# Substitutions in an antibody Fv against the ribonuclease P protein

The starting design was an antibody Fv modelled against the protein component of bacterial ribonuclease P. Every structure and binding effect described here was computed rather than measured.

Target: MTCCVVLQNMLKKQYRLKNKAAFNATYRVKNSFHKEGITLFAGITKKNEDTNTLAGFVVSKKTHKRAVKRNRLKRLMREAYRLILKSNDLGNSQNYMSLIFVGGEKALDKNFTEIQNILSSLIRRL

Starting design: VH: EVQLVQSGAEVKKPGASVKVSCKASGYTFTDHSIHWVRQAPGQGLEWIGGIILDPFFTFYRRKFQGRVTMTADTSTSTVYMELSSLRSEDTAVYYCARVAEGTNVHDYWGQGTLVTVSS VL: DVQVTQSPSSLSASVGDRVTITCRSSESLVESSGENDLSWYLHKPGKAPQLLIYEASNRFSGVPDRFSGSGSGTDFTLTISSLQPEDFATYYCQQTRNGPPTFGQGTKVEIK

Predicted complex (target, then binder):
């Protein structure tokens, strides 16, 4: 159970946005949606359906000084997004080259179900 | 009741800067983004940019990038928009507007601040 | 940027008239939820703009029943079923679907 859950519950690296230039390019598009301390930024739309949508997850030190708190929220957002990817409730999210989920102070103490519901709500706005 | 109250009218010379305030009340300040929109005389409405309060993030329309700065003071529930290197075409009424949660709809607006740029 | 274009640019009407204003978008405004990201605002000189309609057809809180919105995709309509003295104003549509929010050029509704 635990081993299989760990393997299945991680967002694969081919779906993760990593470099600073890609983050900046996503922010530059100015497509943003905010709900309950989480903001979704969407990049440009895909020209080729064969490329994977890349997702980034950000919680800044300005939001909280302790890395344990920030890393918990990042993990919850990544796992919530991974489950959404496995579902049929993707909306138009996979039409975009990139997505960034930014977590704020209000989201730090939310549980997984709340984070998942927020991400689903934001994705439906795409 | 949601209210956005803006600072008073300003007269500026070209090249100066102006800082307009927008004080929010009647809701939890950090739950909603604030956007800024202006209207020049005889013109329509033009979106300038916005500020997200939690997490903190600012974003500006390209034509204003480099001249506009948006800040906030959460202790006073106040957002500020500063526009620098003023020109005569920056003469306008400047509005702050609250963004409905989970959308980009502008549900409540400030009363407007007239900024006049003249030599 | 997404363009939204209103028609007509102005109109003259009498109290009691039915008024129709159209808004056309350069791109579809339908989001994943099926809602259309099109809003209508009323604006009088010296006053704050007022939200009338959001998501193409939903009246905002406190907006009288005489205001209604319709349309989908790229074509939208604001209707005032019986014009009142306080309705003489400029009306704006706004898209919030993609990129920076953009407004139509406005429709001025004047007393005949």
């Amino acid at each position: 159970m635990t081993c299989c859950v760990v393997l299945q519950n991680m967002l694969k690296k081919q779906y993760r946005l990593k470099n600073k230039a890609a983050f900046n390019a996503t922010y530059r598009v100015k497509n943003s949606f905010h709900k309950e301390g989480i903001t979704l930024f969407a990049g440009i739309t895909k020209k080729n359906e064969d490329t994977n949508t890349l997702a980034g997850f950000v919680v800044s030190k300005k939001t909280h000084k302790r890395a344990v708190k920030r890393n918990r929220l990042k993990r919850l957002m990544r796992e919530a997004y991974r489950l959404i990817l496995k579902s049929n409730d993707l909306g138009n999210s996979q039409n975009y080259m990139s997505l960034i989920f930014v977590g704020g102070e209000k989201a730090l103490d939310k549980n997984f179900t709340e984070i998942q519901n927020i991400l689903s709500s934001l994705i439906r706005r795409l | 009741e949601v209210q956005l109250v803006q600072s008073g009218a300003e007269v500026k010379k070209p090249g100066a800067s102006v800082k307009v305030s927008c004080k929010a009340s009647g809701y939890t300040f950090t739950d909603h983004s604030i956007h800024w929109v202006r209207q020049a005389p005889g013109q329509g409405l033009e979106w300038i940019g916005g500020i997200i309060l939690d997490p903190f993030f600012t974003f500006y329309r390209r034509k204003f990038q480099g001249r506009v700065t948006m800040t906030a003071d959460t202790s006073t529930s106040t957002v500020y928009m500063e526009l620098s290197s003023l020109r005569s075409e920056d003469t306008a009424v400047y509005y702050c507007a609250r963004v409905a949660e989970g959308t980009n709809v502008h549900d409540y607006w400030g009363q407007g601040t007239l900024v006049t740029v003249s030599s | 940027d997404v363009q939204v274009t209103q028609s007509p640019s102005s109109l003259s009407a009498s109290v009691g008239d039915r008024v129709t204003i159209t808004c056309r978008s350069s791109e579809s405004l339908v989001e994943s939820s099926g809602e259309n990201d099109l809003s209508w605002y009323l604006h009088k000189p010296g006053k704050a703009p007022q939200l009338l309609i959001y998501e193409a057809s939903n009246r905002f809180s406190g907006v009288p029943d005489r205001f209604s919105g319709s349309g989908s995709g790229t074509d939208f309509t604001l209707t005032i079923s019986s014009l009142q003295p306080e309705d003489f104003a400029t009306y704006y549509c706004q898209q919030t679907r993609n990129g920076p929010p953009t407004f139509g050029q406005g429709t001025k509704v004047e007393i005949k």

Binder residues carry H: (heavy chain) or L: (light chain), and unprefixed residues belong to the target. Numbering is sequential along each chain and follows no antibody scheme.

CDR-L1 sat against the target's C-terminal Arg124, Arg125 and Leu126, with CDR-L3 also reaching Asn31. CDR-H3 hydrogen-bonded to the backbone of Ser32, His34 and Glu36. CDR-H2 covered a patch including Phe41 and Val102, while CDR-H1 met Lys106.

## Mutant 1: L:E31N

With L:E31N in place, predicted binding was far better than at the start. L:Glu31 had formed a salt bridge with Arg125, whereas the neutral asparagine only rested against it. However, L:Glu35 and L:Asp37 gained salt bridges to that arginine, and L:Ser33 added a hydrogen bond to the Arg124 backbone. Removing one of several crowded carboxylates may have let the others settle. This mutant became the current lead.

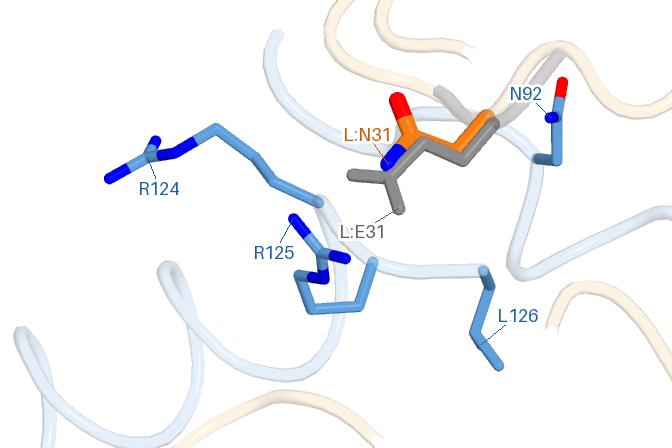
L:E31N beside target Asn92, Arg124, Arg125 and Leu126, with the old side chain gray, the new one orange and target residues blue. Each close-up shows one of several predicted models, with close polar atoms joined by dashes; only those that persist from model to model count as bonds in the text.

## Mutant 2: L:S33A

When L:S33A was tried, modelled binding held steady. Alanine lost the hydroxyl's hydrogen bond to Arg124, but kept the bond between backbones and packed against that residue, suggesting the hydroxyl was dispensable. The current lead stayed.

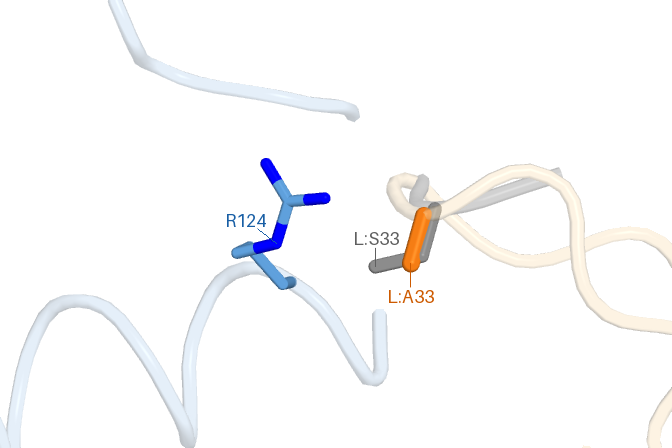
L:S33A beside target Arg124.

## Mutant 3: L:N31Y

Once L:N31Y was made, the predicted interaction weakened. Tyrosine still lay against Arg125, now joined by H:Thr103, but L:Ser33 lost both hydrogen bonds to Arg124 and L:Ser32 lost one to Asn92. The bulky ring probably displaced these neighbouring serines, and it was not kept.

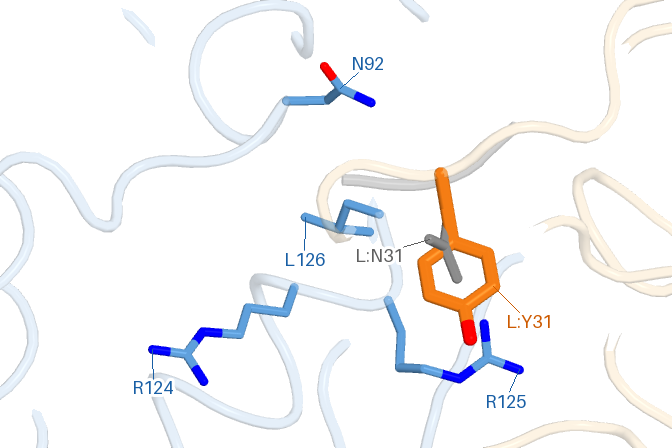
L:N31Y with target Asn92, Arg124, Arg125 and Leu126.

## Mutant 4: H:T103E/L:D37W

After H:T103E/L:D37W, the complex was expected to form less readily. H:Glu103 made a salt bridge with Arg125, which threonine had only grazed, while L:Trp37 replaced the aspartate's bridge with packing. Despite some gains elsewhere, L:Ser32 lost both hydrogen bonds to Asn92, and H:Ile52 left His34. Crowding around Arg125 may have been responsible, though neither substitution was tested alone. Both were dropped.

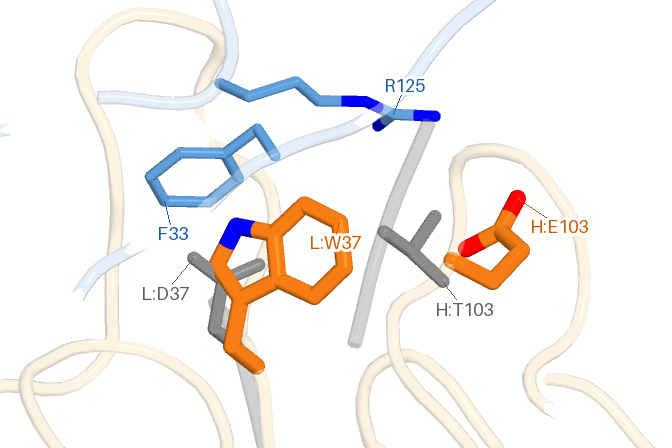
H:T103E/L:D37W with target Phe33 and Arg125.

## Mutant 5: H:I52T/L:N98E

Carrying H:I52T/L:N98E, the binder was predicted to match the current lead. The smaller H:Thr52 kept contact with His34 but gave up Thr39. L:Glu98 lost the asparagine's hydrogen bond to target Asn31, and L:Gly99 lost its own, while H:Thr103 settled against Arg125. The pair was not retained.

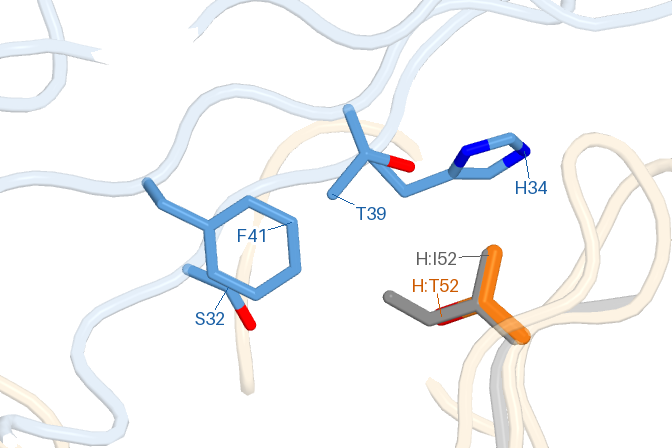
H:I52T with target Ser32, His34, Thr39 and Phe41.

## Mutant 6: L:E55R/L:R97Y

L:E55R/L:R97Y left computed binding about level. The charge reversal removed a salt bridge to Arg125, and L:Tyr97 leaned on Leu126 where arginine had hydrogen-bonded to target Tyr96. L:Ser33 also lost a bond to Arg124. Either the bridge mattered little or the tyrosine compensated. The current lead was unchanged.

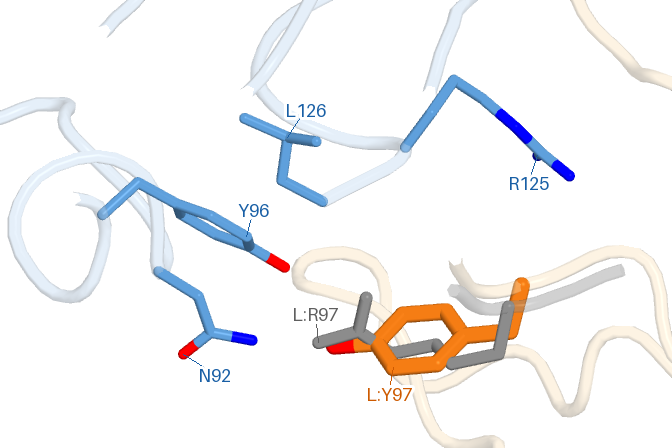
L:R97Y with target Asn92, Tyr96, Arg125 and Leu126.

## Mutant 7: H:F56I/L:N98E

Making H:F56I/L:N98E strengthened the modelled interaction. Neither H:Phe56 nor H:Ile56 held a lasting target contact, and L:Glu98 again gave up the hydrogen bond to target Asn31. Elsewhere, H:Ile52 shifted from Thr39 to Phe41, the H:Tyr60 backbone bonded to Lys30, and H:Thr30 lost its bonds to Lys106.

CDR-H2 may have reseated, but the contacts offered no clear explanation, and neither substitution was isolated. Both joined L:E31N in the current lead.

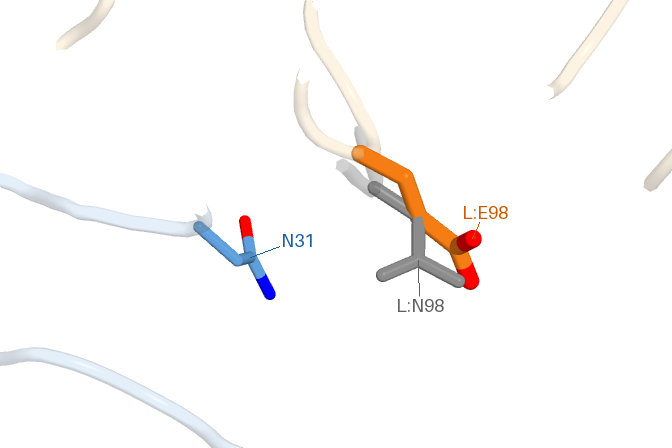
L:N98E beside target Asn31.

## Mutant 8: L:E35D

With L:E35D, the complex was expected to form about as readily as before. Aspartate kept the charge but, being one carbon shorter, apparently could not reach Arg125. That salt bridge seemed expendable, although the current lead retained glutamate.

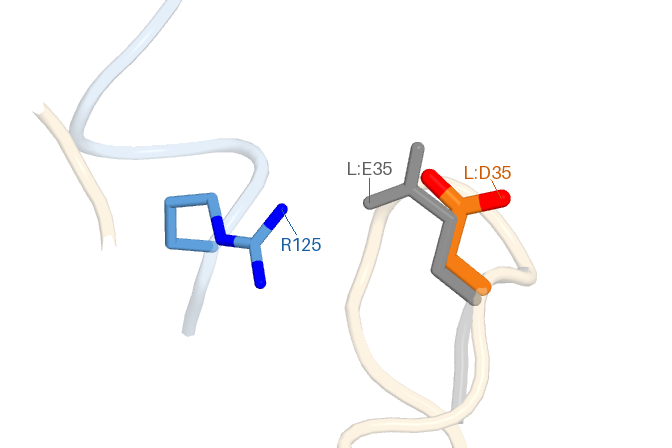
L:E35D with target Arg125.

## Mutant 9: L:S33A

With L:S33A placed in the newer lead, predicted binding was again about the same. Packing against Arg124 replaced the side-chain hydrogen bond, and the backbone bond survived. Serine stayed.

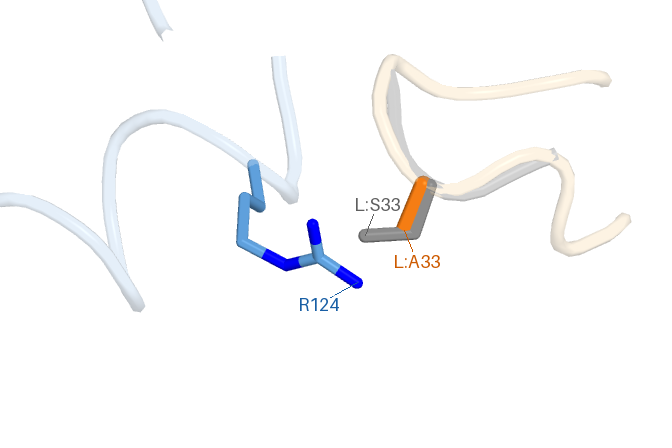
L:S33A next to target Arg124.

## Mutant 10: H:N104Y

When H:N104Y was tried in CDR-H3, binding dropped in the model. Tyrosine preserved the hydrogen bond to the target's Ser32 backbone and added packing against Phe33, while H:Phe57 reached Val102. However, H:Ile52 lost Phe41, H:Tyr60 lost Lys30 and H:Glu101 lost Lys35. Accommodating the ring apparently cost more than it returned, and asparagine was kept.

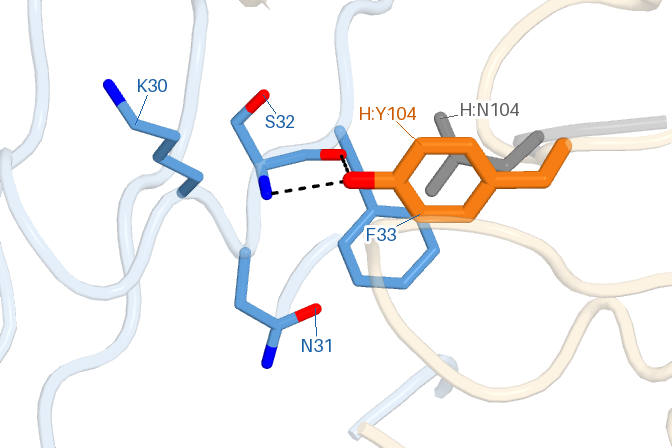
H:N104Y with target Lys30, Asn31, Ser32 and Phe33.

## Mutant 11: H:T30V

Once H:T30V was made, the predicted interaction was preserved. This CDR-H1 threonine had already lost its bonds to Lys106 and merely brushed His34, as did the similarly sized valine. The substitution was not carried forward.

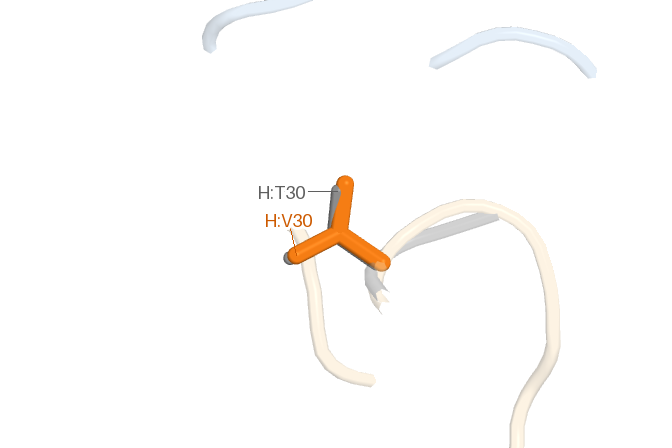
H:T30V, with no target residue near enough to draw.

## Mutant 12: L:S32V

After L:S32V, the complex was expected to form far less readily. The serine had nestled against Gly91 and Arg124, hydrogen-bonding through its side chain to Asn92 and Leu126 and through its backbone to Arg124 and Leu126. The mutant could not be placed reliably, so its contacts were unknown. Valine, branched and lacking a hydroxyl, probably suited neither the size nor the polarity of this site. The current lead stood.

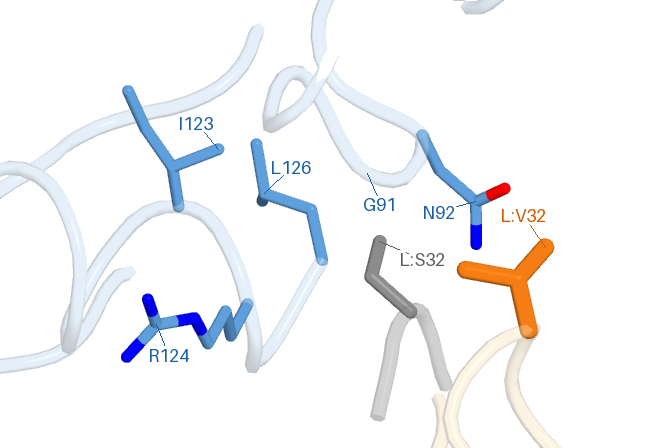
L:S32V with target Gly91, Asn92, Ile123, Arg124 and Leu126.

## Mutant 13: L:G99L

With L:G99L in CDR-L3, the binder was predicted to bind better. Glycine had only skimmed target Val29, Lys30 and Asn31. Leucine packed against all of them and Val5, and its backbone bonded to that of Lys30.

The heavy chain also engaged the target's N-terminal stretch, with H:Trp47 meeting Val5, H:Phe57 meeting Leu7 and H:Ile56 bonding to Asn9, while contacts with Tyr27 and Lys30 were lost. Leucine plausibly filled a gap and completed a hydrophobic surface for that stretch. It entered the current lead.

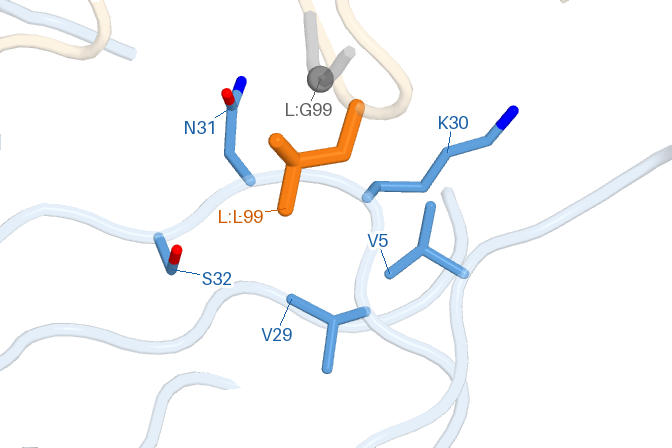
L:G99L with target Val5, Val29, Lys30, Asn31 and Ser32.

## Mutant 14: L:E98S

On trying L:E98S, computed binding held steady. Glutamate had by now formed a salt bridge with Lys30. Serine kept only the packing, and H:Ile56 lost its bond to Asn9. The charge seemed to add little, but the current lead remained as it was.

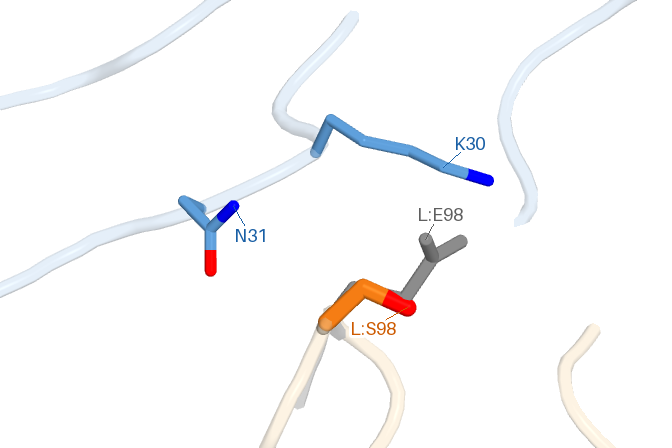
L:E98S with target Lys30 and Asn31.

## Mutant 15: L:E35Y

Making L:E35Y preserved the modelled interaction. Tyrosine gave up the Arg125 salt bridge without finding a stable contact, and H:Thr58 lost a hydrogen bond to Asn9. Like aspartate earlier, it suggested a tolerant position and was not adopted.

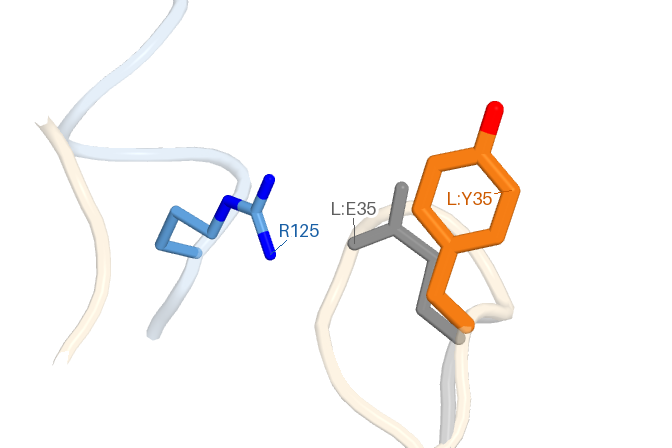
L:E35Y with target Arg125.

## Mutant 16: L:R97K

After L:R97K, the complex was expected to form about as readily as with the current lead. Lysine kept the hydrogen bond to target Asn31, presumably because it came from the binder's backbone. H:Asn104 gained contacts with Asn31 and Phe33, and L:Asp37 bridged to Arg125, while L:Glu98 lost its packing against Lys30. Arginine was retained.

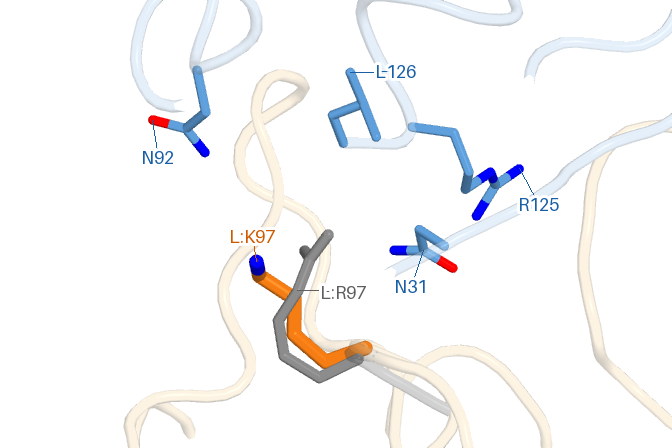
L:R97K with target Asn31, Asn92, Arg125 and Leu126.

## The final design: H:F56I/L:E31N/L:N98E/L:G99L

Mutant 13 was the best overall, with far better predicted binding than the starting design.

Final design: VH: EVQLVQSGAEVKKPGASVKVSCKASGYTFTDHSIHWVRQAPGQGLEWIGGIILDPIFTFYRRKFQGRVTMTADTSTSTVYMELSSLRSEDTAVYYCARVAEGTNVHDYWGQGTLVTVSS VL: DVQVTQSPSSLSASVGDRVTITCRSSESLVNSSGENDLSWYLHKPGKAPQLLIYEASNRFSGVPDRFSGSGSGTDFTLTISSLQPEDFATYYCQQTRELPPTFGQGTKVEIK

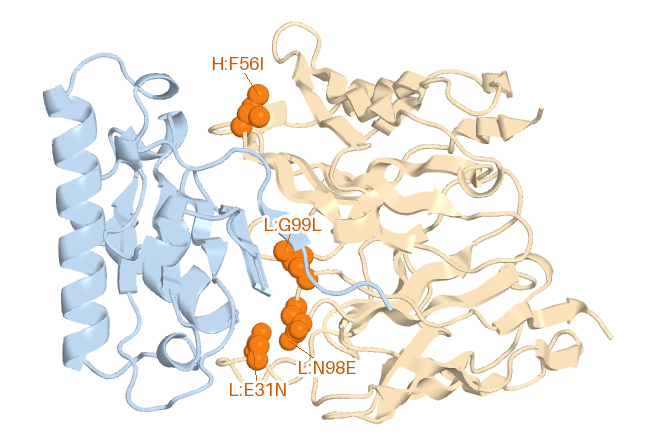
The whole final complex, with the target pale blue, the binder pale orange and side chains that differ from the start as orange spheres.

## What this target wants from a binder

At the target's C-terminus, the predictions favored compact polar side chains in CDR-L1. L:Ser32 appeared to be the anchor, and L:Asn31 did better than either glutamate or tyrosine. Acidic residues surrounded Arg125, but individual salt bridges there seemed dispensable.

Near Val5 and Val29, the predictions favored hydrophobic L:Leu99 over glycine, with H:Trp47, H:Phe57 and H:Phe59 lining the N-terminal stretch. H:Ile56 and L:Glu98 were favored as a pair, and the small amide of H:Asn104 suited the strand at target Ser32. H:Asp31, H:Asp54 and H:Gly102 also held polar contacts but were never varied.

H:Thr30, L:Ser33, L:Glu35, L:Arg97 and L:Glu98 tolerated the replacements tried. The predictions argued against valine in place of L:Ser32, tyrosine in place of L:Asn31 or H:Asn104, and the H:T103E/L:D37W pair. They favored added bulk where it appeared to fill a gap, and penalized it where it disturbed neighbouring hydrogen bonds.